Substitutions in an antibody Fv against an ArsC family reductase

The target is a bacterial ArsC family reductase.

Target sequence: MAITLYGIKNCDTIKKARKWLDEAGIDYRFHDHRADGLNPDDLDSWLAKLGWEALLNSRGTTFRALPDEAKQGLDTAKARALLLENPAMIKRPLLDRDGELTLGFKADHYQSLFSR

Starting Fv (heavy chain H:, light chain L:, each numbered sequentially): VH: QVQLVQSGAEVKKPGASVKVSCKASGYSFFDLDNNWVRQAPGQGLEWMGWILPFFKLTDYAQKVQGRVTMTADTSTSTAYMDLRSLRSDDTAVYYCARAFYFDFDAFIAVWGQGTTVTVSS VL: DIVMTQTPLSLSVTPGQPASISCKSSQSVITSLGRILLYWYLQKPGQPPQLLIYEGSKVASGVPDRFSGSGSGTDFTLKISRVEAEDVGIYYCMQDLQARATFGQGTKVEIK

This is the structural model for those sequences.
């Protein structure tokens, strides 16, 4: 089973998720959107599976600080462009378990995911 | 657990500058906005601006635009607010306030103890 | 700037009775995606503010269930179903549309 954790290194939720995975003995790869880049093919796959509304963090300060015209009329194409230019707007962490995607980190949720 | 500890009280003359510090402890400083909010004696809360240290972004309230600079030192987890050309109506308690990340929301939830700045001749 | 107007500015309440605070914004604080960017804070005497309500009606962690928020668009209400002595302080509404915050003037709640 291929397990990849995506996010931005040193962010709180990433540190928590990595600590949980390490302590649980899970073999995984970490992908840092800033240091390792954002693969457009990966982004397209995530958008297809999750939808842009789920993947784009429109509640965070980076998105809310954008000009109004950048935030109006959002669809998959416009969200894709925003996320490619601003990977910080991708909800984090994103856990990929052999194509099964999970957004966010909660210890009891990860416990249930890895117990089956 | 996140705590915000601010520098001590300051007394300044008009025309001077003040630099208030806000040290975060217990958790990540980097990926959430650090806000500055002031409160003049007997008055309400006034937002001054925020800094996102990790993304090197700032935004300032129009009233203080041009007089304020917000910076951060990620190695010490400390945010700074530098207010220049002080006037008597800048007399206030200055709070740093950090966004708390809950279910992908980031909103002001954690506040420092406040720093009193008095501007008088 | 979006102006936030609270009423009343002062409220004296008999313990155990309800209290209601209104907050009106000069323009809608709802994003094009339908999120309500309206918050309520309590500043107890001698303390920094603390969060009570986010997104207009969602109760923050650790806040008693006697607190509730409601409203839409430009008109919002904070209710305390039964005021207790520990609820004394100044209540502020706040909006942060476009990540630029403004606060109401505050409502001082006292026990009589």
């Amino acid at each position: 089973m291929a397990i990849t954790l995506y996010g931005i290194k040193n962010c709180d939720t990433i540190k928590k998720a990595r600590k949980w995975l390490d302590e649980a003995g899970i073999d995984y790869r970490f992908h840092d959107h800033r240091a390792d880049g954002l693969n457009p093919d990966d982004l397209d796959s995530w958008l297809a599976k999750l939808g842009w509304e789920a993947l784009l963090n429109s509640r965070g300060t980076t998105f809310r600080a954008l000009p109004d015209e950048a935030k109006q009329g959002l669809d998959t194409a416009k969200a894709r462009a925003l996320l490619l230019e601003n990977p910080a707007m991708i909800k984090r962490p994103l856990l990929d378990r052999d194509g099964e995607l999970t957004l966010g980190f909660k210890a009891d949720h990860y416990q249930s995911l890895f117990s089956r | 657990q996140v705590q915000l500890v601010q520098s001590g009280a300051e007394v300044k003359k008009p025309g001077a500058s003040v630099k208030v510090s806000c040290k975060a402890s217990g958790y990540s400083f980097f990926d959430l906005d650090n806000n500055w909010v002031r409160q003049a004696p007997g008055q309400g809360l006034e937002w001054m601006g925020w800094i996102l240290p990790f993304f090197k972004l700032t935004d300032y309230a129009q009233k203080v635009q041009g007089r304020v600079t917000m910076t951060a030192d990620t190695s010490t987890s400390t945010a700074y607010m530098d207010l220049r050309s002080l006037r008597s109506d800048d007399t206030a308690v200055y709070y740093c306030a950090r966004a708390f990340y809950f279910d992908f929301d980031a909103f002001i939830a954690v506040w420092g103890q406040g720093t009193t700045v008095t501007v008088s001749s | 700037d979006i102006v936030m107007t609270q009423t009343p500015l002062s409220l004296s309440v008999t313990p155990g009775q309800p209290a209601s605070i209104s907050c009106k914004s000069s323009q809608s604080v709802i994003t094009s995606l339908g999120r309500i960017l309206l918050y309520w804070y309590l500043q107890k005497p001698g303390q920094p503010p603390q969060l009570l309500i986010y997104e207009g009606s969602k109760v923050a962690s650790g806040v008693p269930d006697r607190f509730s928020g409601s409203g839409s668009g430009t008109d919002f209400t904070l209710k305390i179903s039964r005021v207790e002595a520990e609820d004394v302080g100044i209540y502020y509404c706040m909006q942060d549309l476009q990540a630029r915050a403004t606060f109401g003037q505050g409502t001082k709640v006292e026990i009589k």

Every structure and binding effect described here is a computational prediction, not a measurement.

1. The mutant combines H:Asp31→Gly and L:Leu33→Ile. In the starting design, H:Asp31 forms a salt bridge with target Arg92 and touches Cys11, while L:Leu33 rests against target Trp52, Phe63 and Leu74. Computed binding goes down sharply, and the starting design remains the current lead. The model cannot place the mutant reliably. Loss of the salt bridge is a plausible cause, though the isoleucine may contribute.

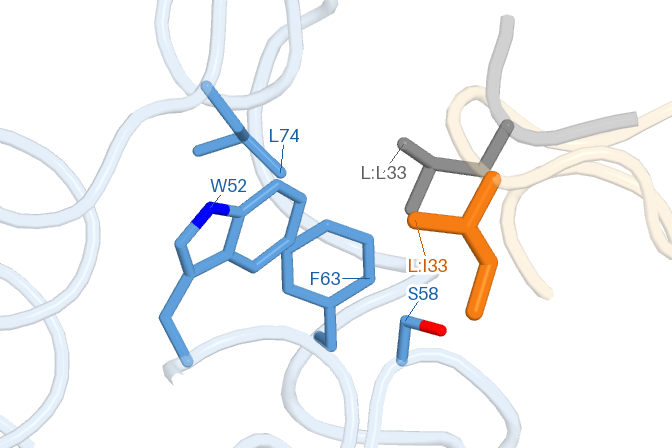
L:Leu33→Ile overlaid on the earlier pose, with the old side chain gray, the new one orange, and target Trp52, Ser58, Phe63 and Leu74 blue. Only one of the repeated predictions is pictured each time, with dashes for its possible hydrogen bonds; the description keeps to bonds found in a majority of the models.

2. H:Phe30→Glu replaces a CDR-H1 ring touching target Asn10, and L:Arg35→Asn removes a CDR-L1 positive charge lying against target Arg59. Computed binding is about level, so neither is kept. H:Glu30 pairs with target Arg34, and L:Asn35 still touches Arg59. The charges look better matched, but nearby contacts are both gained and lost, which may offset any benefit.

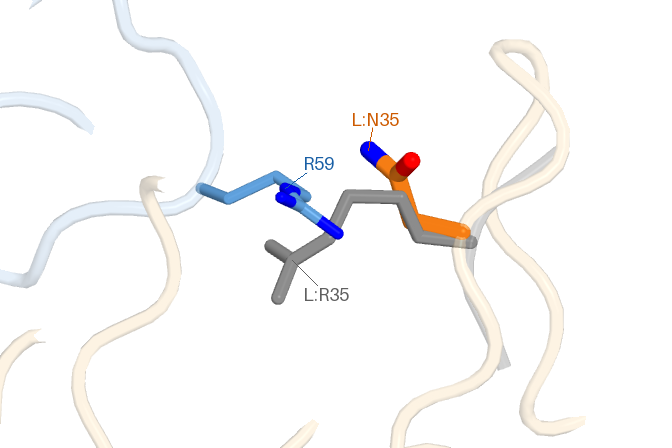
L:Arg35→Asn beside target Arg59, with the old binder overlaid on the new pose.

3. The substitutions are H:Asp105→Lys, L:Arg35→Thr and L:Asp96→Gly. H:Asp105 in CDR-H3 pairs with target Arg59, which L:Arg35 also touches. L:Asp96 in CDR-L3 holds target Arg64 through a salt bridge and a backbone hydrogen bond. By the model, this mutant is far less likely to bind, and it is dropped. No dependable structure emerges, but removing two acids and adding a lysine probably suits this arginine-rich patch poorly.

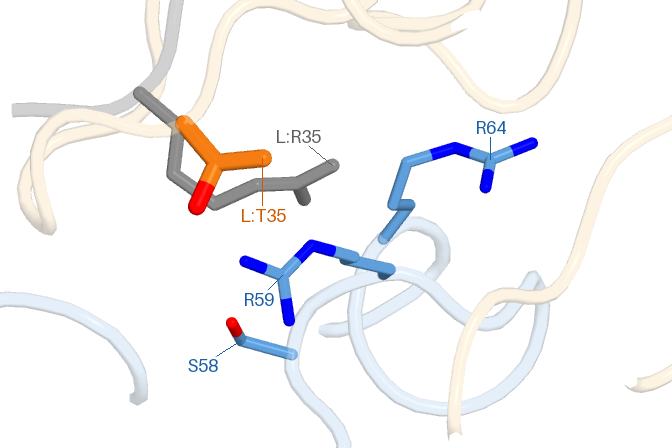
L:Arg35→Thr with target Ser58, Arg59 and Arg64.

4. H:Ser28→Leu alters a residue that grazes target Asn10 and Asp12, and L:Ala99→Gln one that sits against target Arg64 and Ala65. Computed binding falls steeply, leaving the current lead in place. The mutant's placement is uncertain, so contacts cannot show which larger side chain is responsible.

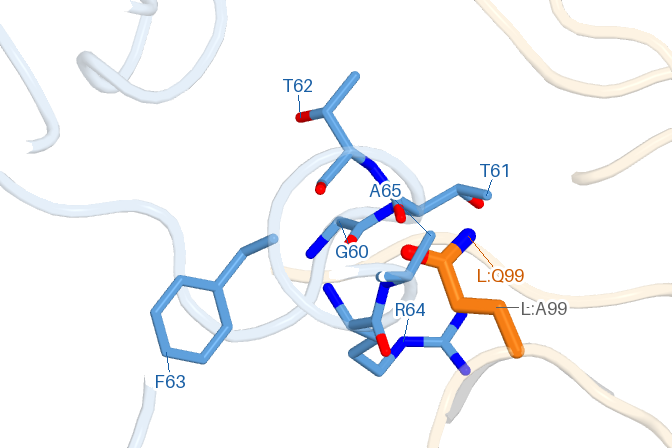
L:Ala99→Gln overlaid on the earlier pose, beside target Gly60 through Ala65.

5. This mutant carries H:Asp33→Ile and L:Arg35→Tyr. H:Asp33 in CDR-H1 hydrogen-bonds to target Thr61, and L:Arg35 lies against target Arg59. The model rates it less likely to bind, and it is set aside. Its contacts are unresolved, but an isoleucine side chain cannot hydrogen-bond to threonine, which could explain the decline.

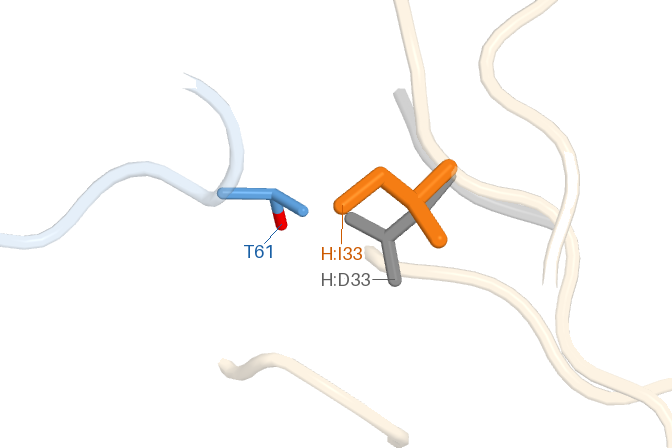
H:Asp33→Ile overlaid on the earlier pose, next to target Thr61.

6. H:Asp33→Asn comes with L:Gln98→Trp and L:Ala99→Glu. The first two original residues hydrogen-bond to target Thr61 and Asp68 respectively, and the alanine touches target Arg64 and Ala65. A large drop in computed binding leaves the current lead unchanged. The model settles on no clear arrangement. Disturbed hydrogen bonds or a charge forced into a close packing site could each be costly.

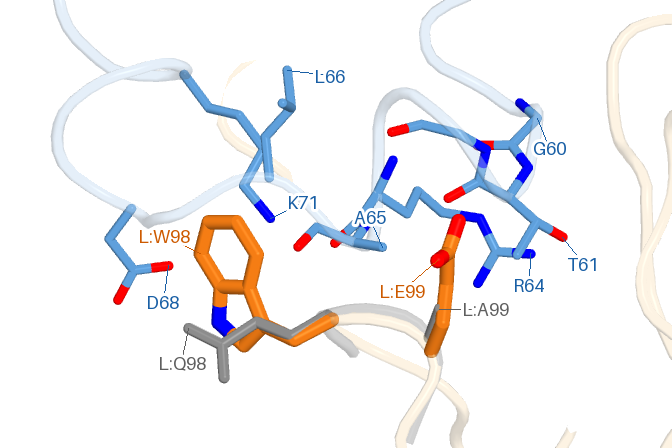
L:Ala99→Glu and L:Gln98→Trp overlaid on the earlier pose, near target Thr61, Arg64, Ala65 and Asp68.

7. The mutant joins H:Asp31→Gly, H:Leu52→Tyr and H:Arg98→Leu. The aspartate pairs with target Arg92, the CDR-H2 leucine touches target Thr61, and the CDR-H3 arginine has no lasting target contact. Binding is much less likely by the model, and nothing is kept. No reliable complex is predicted. The missing acid is again a suspect, as are crowding by tyrosine and altered support for CDR-H3.

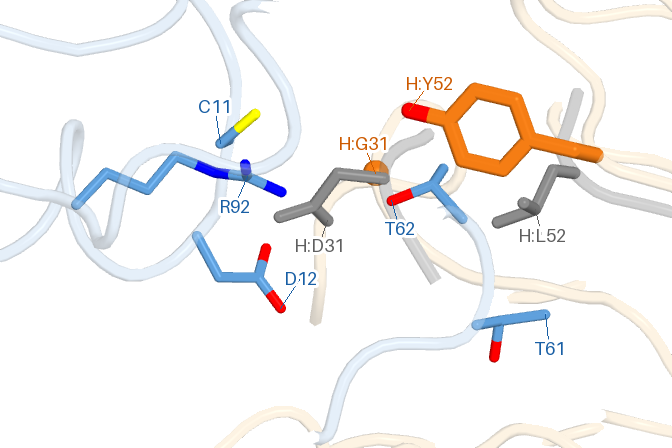
H:Asp31→Gly and H:Leu52→Tyr overlaid on the earlier pose, with target Cys11, Asp12, Thr61, Thr62 and Arg92.

8. H:Ser28→Asp and H:Asp31→Tyr both lie in CDR-H1, where the serine skims target Asn10 and Asp12 and the aspartate meets target Cys11 and Arg92. Computed binding goes far down, and the current lead stands. The geometry is uncertain, but an acid at H:28 apparently cannot make up for a bulky, neutral ring at H:31.

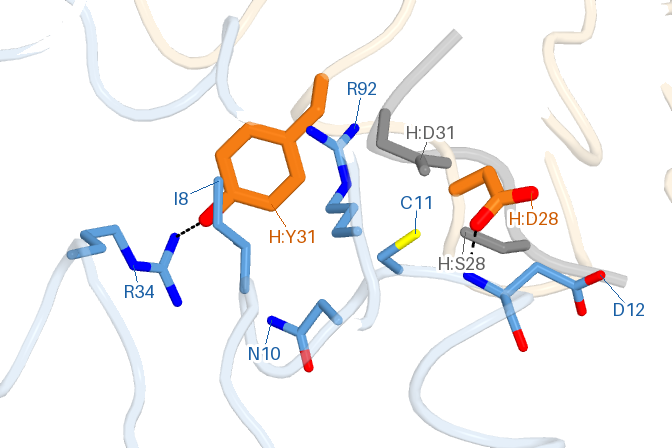
H:Asp31→Tyr and H:Ser28→Asp among target Asn10, Cys11, Asp12, Arg34 and Arg92.

9. L:Arg35→Tyr and L:Leu37→Trp both lie in CDR-L1, where the arginine touches target Arg59 and the leucine only brushes target Arg64. Computed binding goes up, and this mutant becomes the current lead. L:Tyr35 lies against Arg59, while L:Trp37 reaches both target arginines. Aromatic faces suit the flat, positive end of arginine, so added packing and reduced repulsion are likely reasons. Tyrosine also appears in mutant 5, and neither substitution can be credited alone.

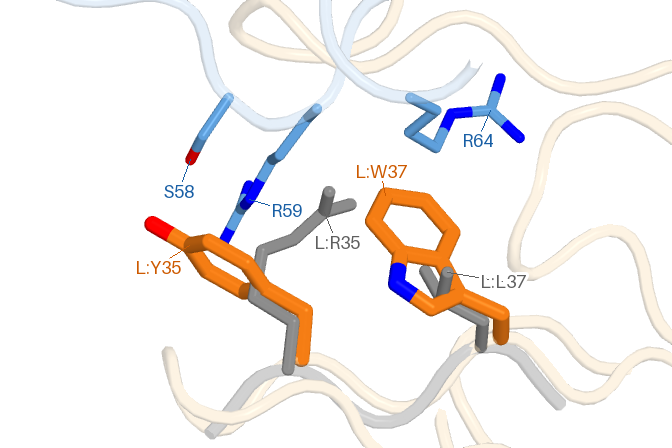
L:Arg35→Tyr and L:Leu37→Trp with target Ser58, Arg59 and Arg64.

10. H:Asp105→Ser replaces a salt-bridge partner of target Arg59, and L:Ala99→Leu enlarges the residue against target Arg64 and Ala65. The mutant is more likely to bind, by the model, and both substitutions enter the current lead. H:Ser105 still touches Arg59, and L:Leu99 adds target Thr61 to its contacts. The binder shifts, gaining heavy-chain contacts with target Arg34, Asn86 and Ala88 while shedding others with Ile8, Cys11 and Thr61. Fuller nonpolar packing may explain the gain, and the H:105 salt bridge seems dispensable here.

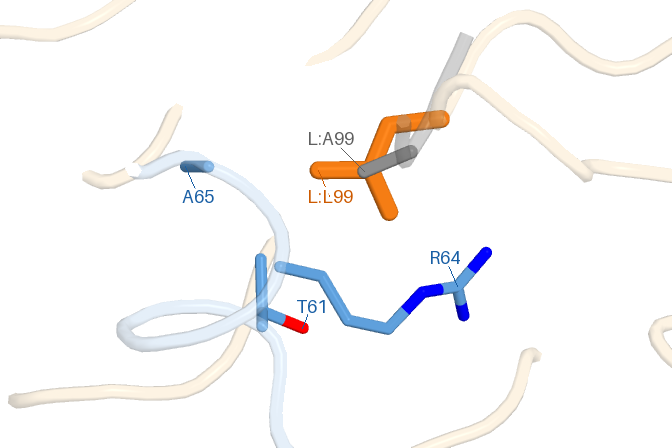
L:Ala99→Leu with target Thr61, Arg64 and Ala65.

11. The substitutions are H:Ser28→Asp, H:Phe54→Leu and H:Ala106→Ser. In the current lead, H:Ser28 grazes target Asn10 and Arg34, H:Phe54 in CDR-H2 leans on Arg34, and H:Ala106 in CDR-H3 lightly touches target Arg59 through Thr61 and Arg64. Computed binding rises, and all three are carried forward. H:Asp28 forms a salt bridge with target Arg34, H:Leu54 meets target Thr62, and H:Ser106 hydrogen-bonds to both the side chain and backbone of target Thr61. Nearby, H:Leu52 and H:Phe55 gain target Thr62 and Leu66 respectively, and H:Ser105 bonds to the backbone of target Arg59. The new polar pairings and packing probably share the benefit.

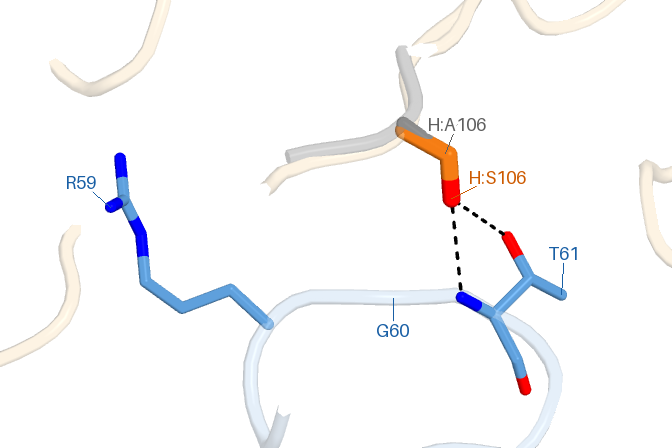
H:Ala106→Ser with target Arg59, Gly60 and Thr61.

12. This mutant carries H:Phe30→Ile, H:Asp31→Glu and H:Phe55→Leu. H:Phe30 rests on target Arg34, H:Asp31 pairs with target Arg92 and touches Ala88, and H:Phe55 covers target Thr62, Leu66, Asn86 and Met89. Computed binding goes down, so the current lead holds. H:Glu31 bridges to both Arg34 and Arg92, but H:Ile30 has no stable contact and H:Leu55 keeps only Thr62. H:Tyr101 loses its hydrogen bond to the Arg92 backbone, and H:Asp103 its salt bridge to target Arg59. These losses likely outweigh the extra charge pair.

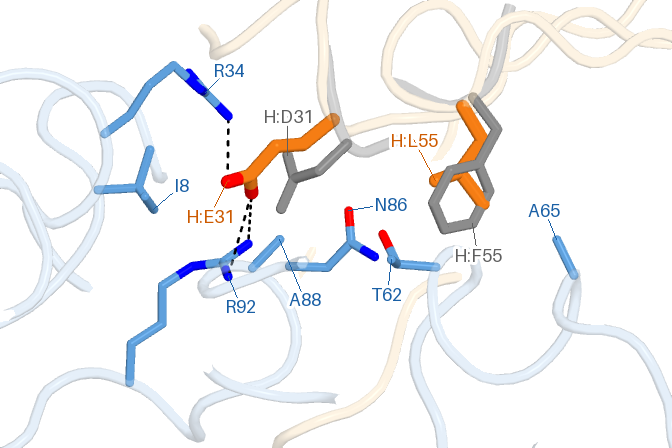
H:Asp31→Glu and H:Phe55→Leu among target Arg34, Thr62, Asn86, Ala88 and Arg92.

13. H:Asp31→Glu, at the contact with target Ala88 and Arg92, is paired with H:Ala99→Met, at a CDR-H3 position without a consistent target contact. The model finds this mutant far less likely to bind, and it is discarded. H:Glu31 keeps the salt bridge and touches target Ile8, while H:Met99 reaches target Thr61. However, H:Leu52 and H:Leu54 leave target Thr62, and H:Ser105 loses its hydrogen bond. The longer side chains may push their neighbors out of position.

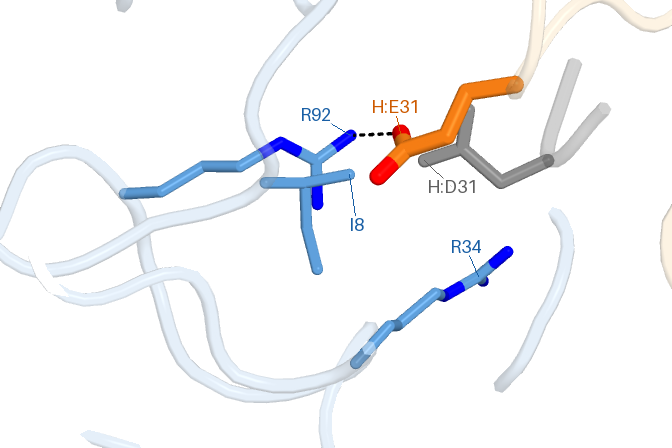
H:Asp31→Glu near target Ile8, Arg34 and Arg92, with the old binder overlaid on the new pose.

14. H:Asp31→Glu again lengthens the partner of target Arg92, now alongside L:Leu33→Phe, at a position that no longer touches the target steadily. Computed binding drops heavily, and neither is kept. H:Glu31 pairs with target Arg34 and Arg92, and L:Phe33 reaches target Phe63, but CDR-H2 loses packing at target Thr62 and Leu66. All three H:Glu31 mutants lose the contact between H:Leu52 and Thr62, suggesting that the extra methylene disturbs the fit despite preserving charge.

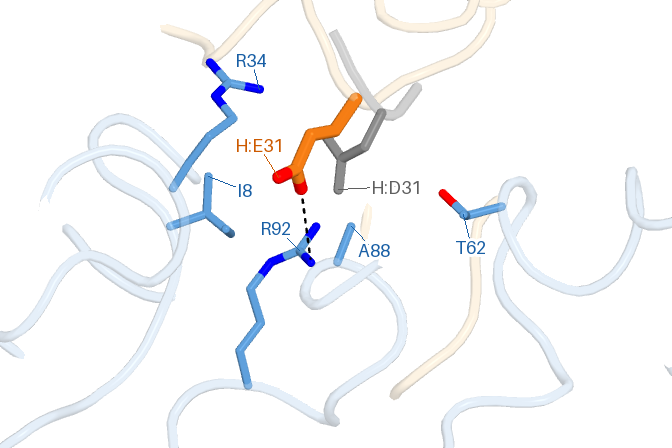
H:Asp31→Glu with target Ile8, Arg34, Thr62, Ala88 and Arg92.

The best design is mutant 11, which by the model is far more likely to bind than the starting Fv. It carries H:Ser28→Asp, H:Phe54→Leu, H:Asp105→Ser, H:Ala106→Ser, L:Arg35→Tyr, L:Leu37→Trp and L:Ala99→Leu.

Final sequence: VH: QVQLVQSGAEVKKPGASVKVSCKASGYDFFDLDNNWVRQAPGQGLEWMGWILPLFKLTDYAQKVQGRVTMTADTSTSTAYMDLRSLRSDDTAVYYCARAFYFDFSSFIAVWGQGTTVTVSS VL: DIVMTQTPLSLSVTPGQPASISCKSSQSVITSLGYIWLYWYLQKPGQPPQLLIYEGSKVASGVPDRFSGSGSGTDFTLKISRVEAEDVGIYYCMQDLQLRATFGQGTKVEIK

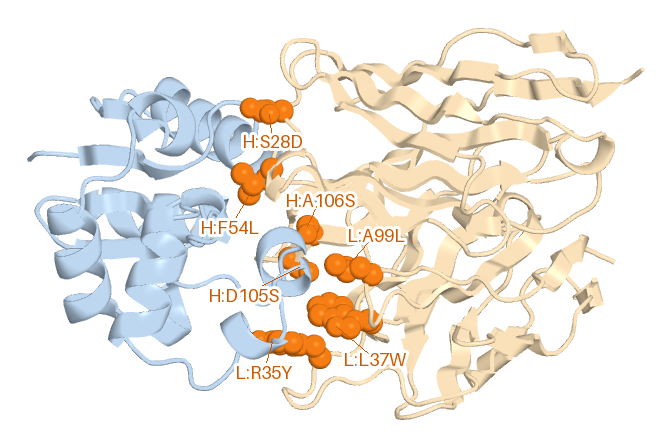
The final complex, with the target pale blue, the binder pale orange and side chains that differ from the start as orange spheres.

The predictions favor a binder that meets this target's arginines with acids and aromatic rings. H:Asp28, H:Asp31, H:Asp103 and L:Asp96 pair with target Arg34, Arg92, Arg59 and Arg64 respectively, and L:Glu55 also pairs with Arg59. H:Phe30, H:Tyr101, L:Tyr35 and L:Trp37 supply rings against the same arginines.

Around target Thr61, the model favors small hydrogen-bonding side chains at H:Asp33 and H:Ser106, with H:Ser105 engaging the nearby target backbone. Nonpolar packing surrounds them, from H:Leu52, H:Leu54, L:Leu99 and the broad ring of H:Phe55. H:Phe104, never varied, covers target Lys91, Leu103 and Gly104.

Because substitutions always come in groups, the cautions are inferences. The predictions argue most consistently against replacing H:Asp31, even with glutamate. They also disfavor replacing H:Asp33, putting glutamine or glutamate at L:99, shrinking the rings at H:30 and H:55, and making the surface opposite target Arg59 and Arg64 more positive.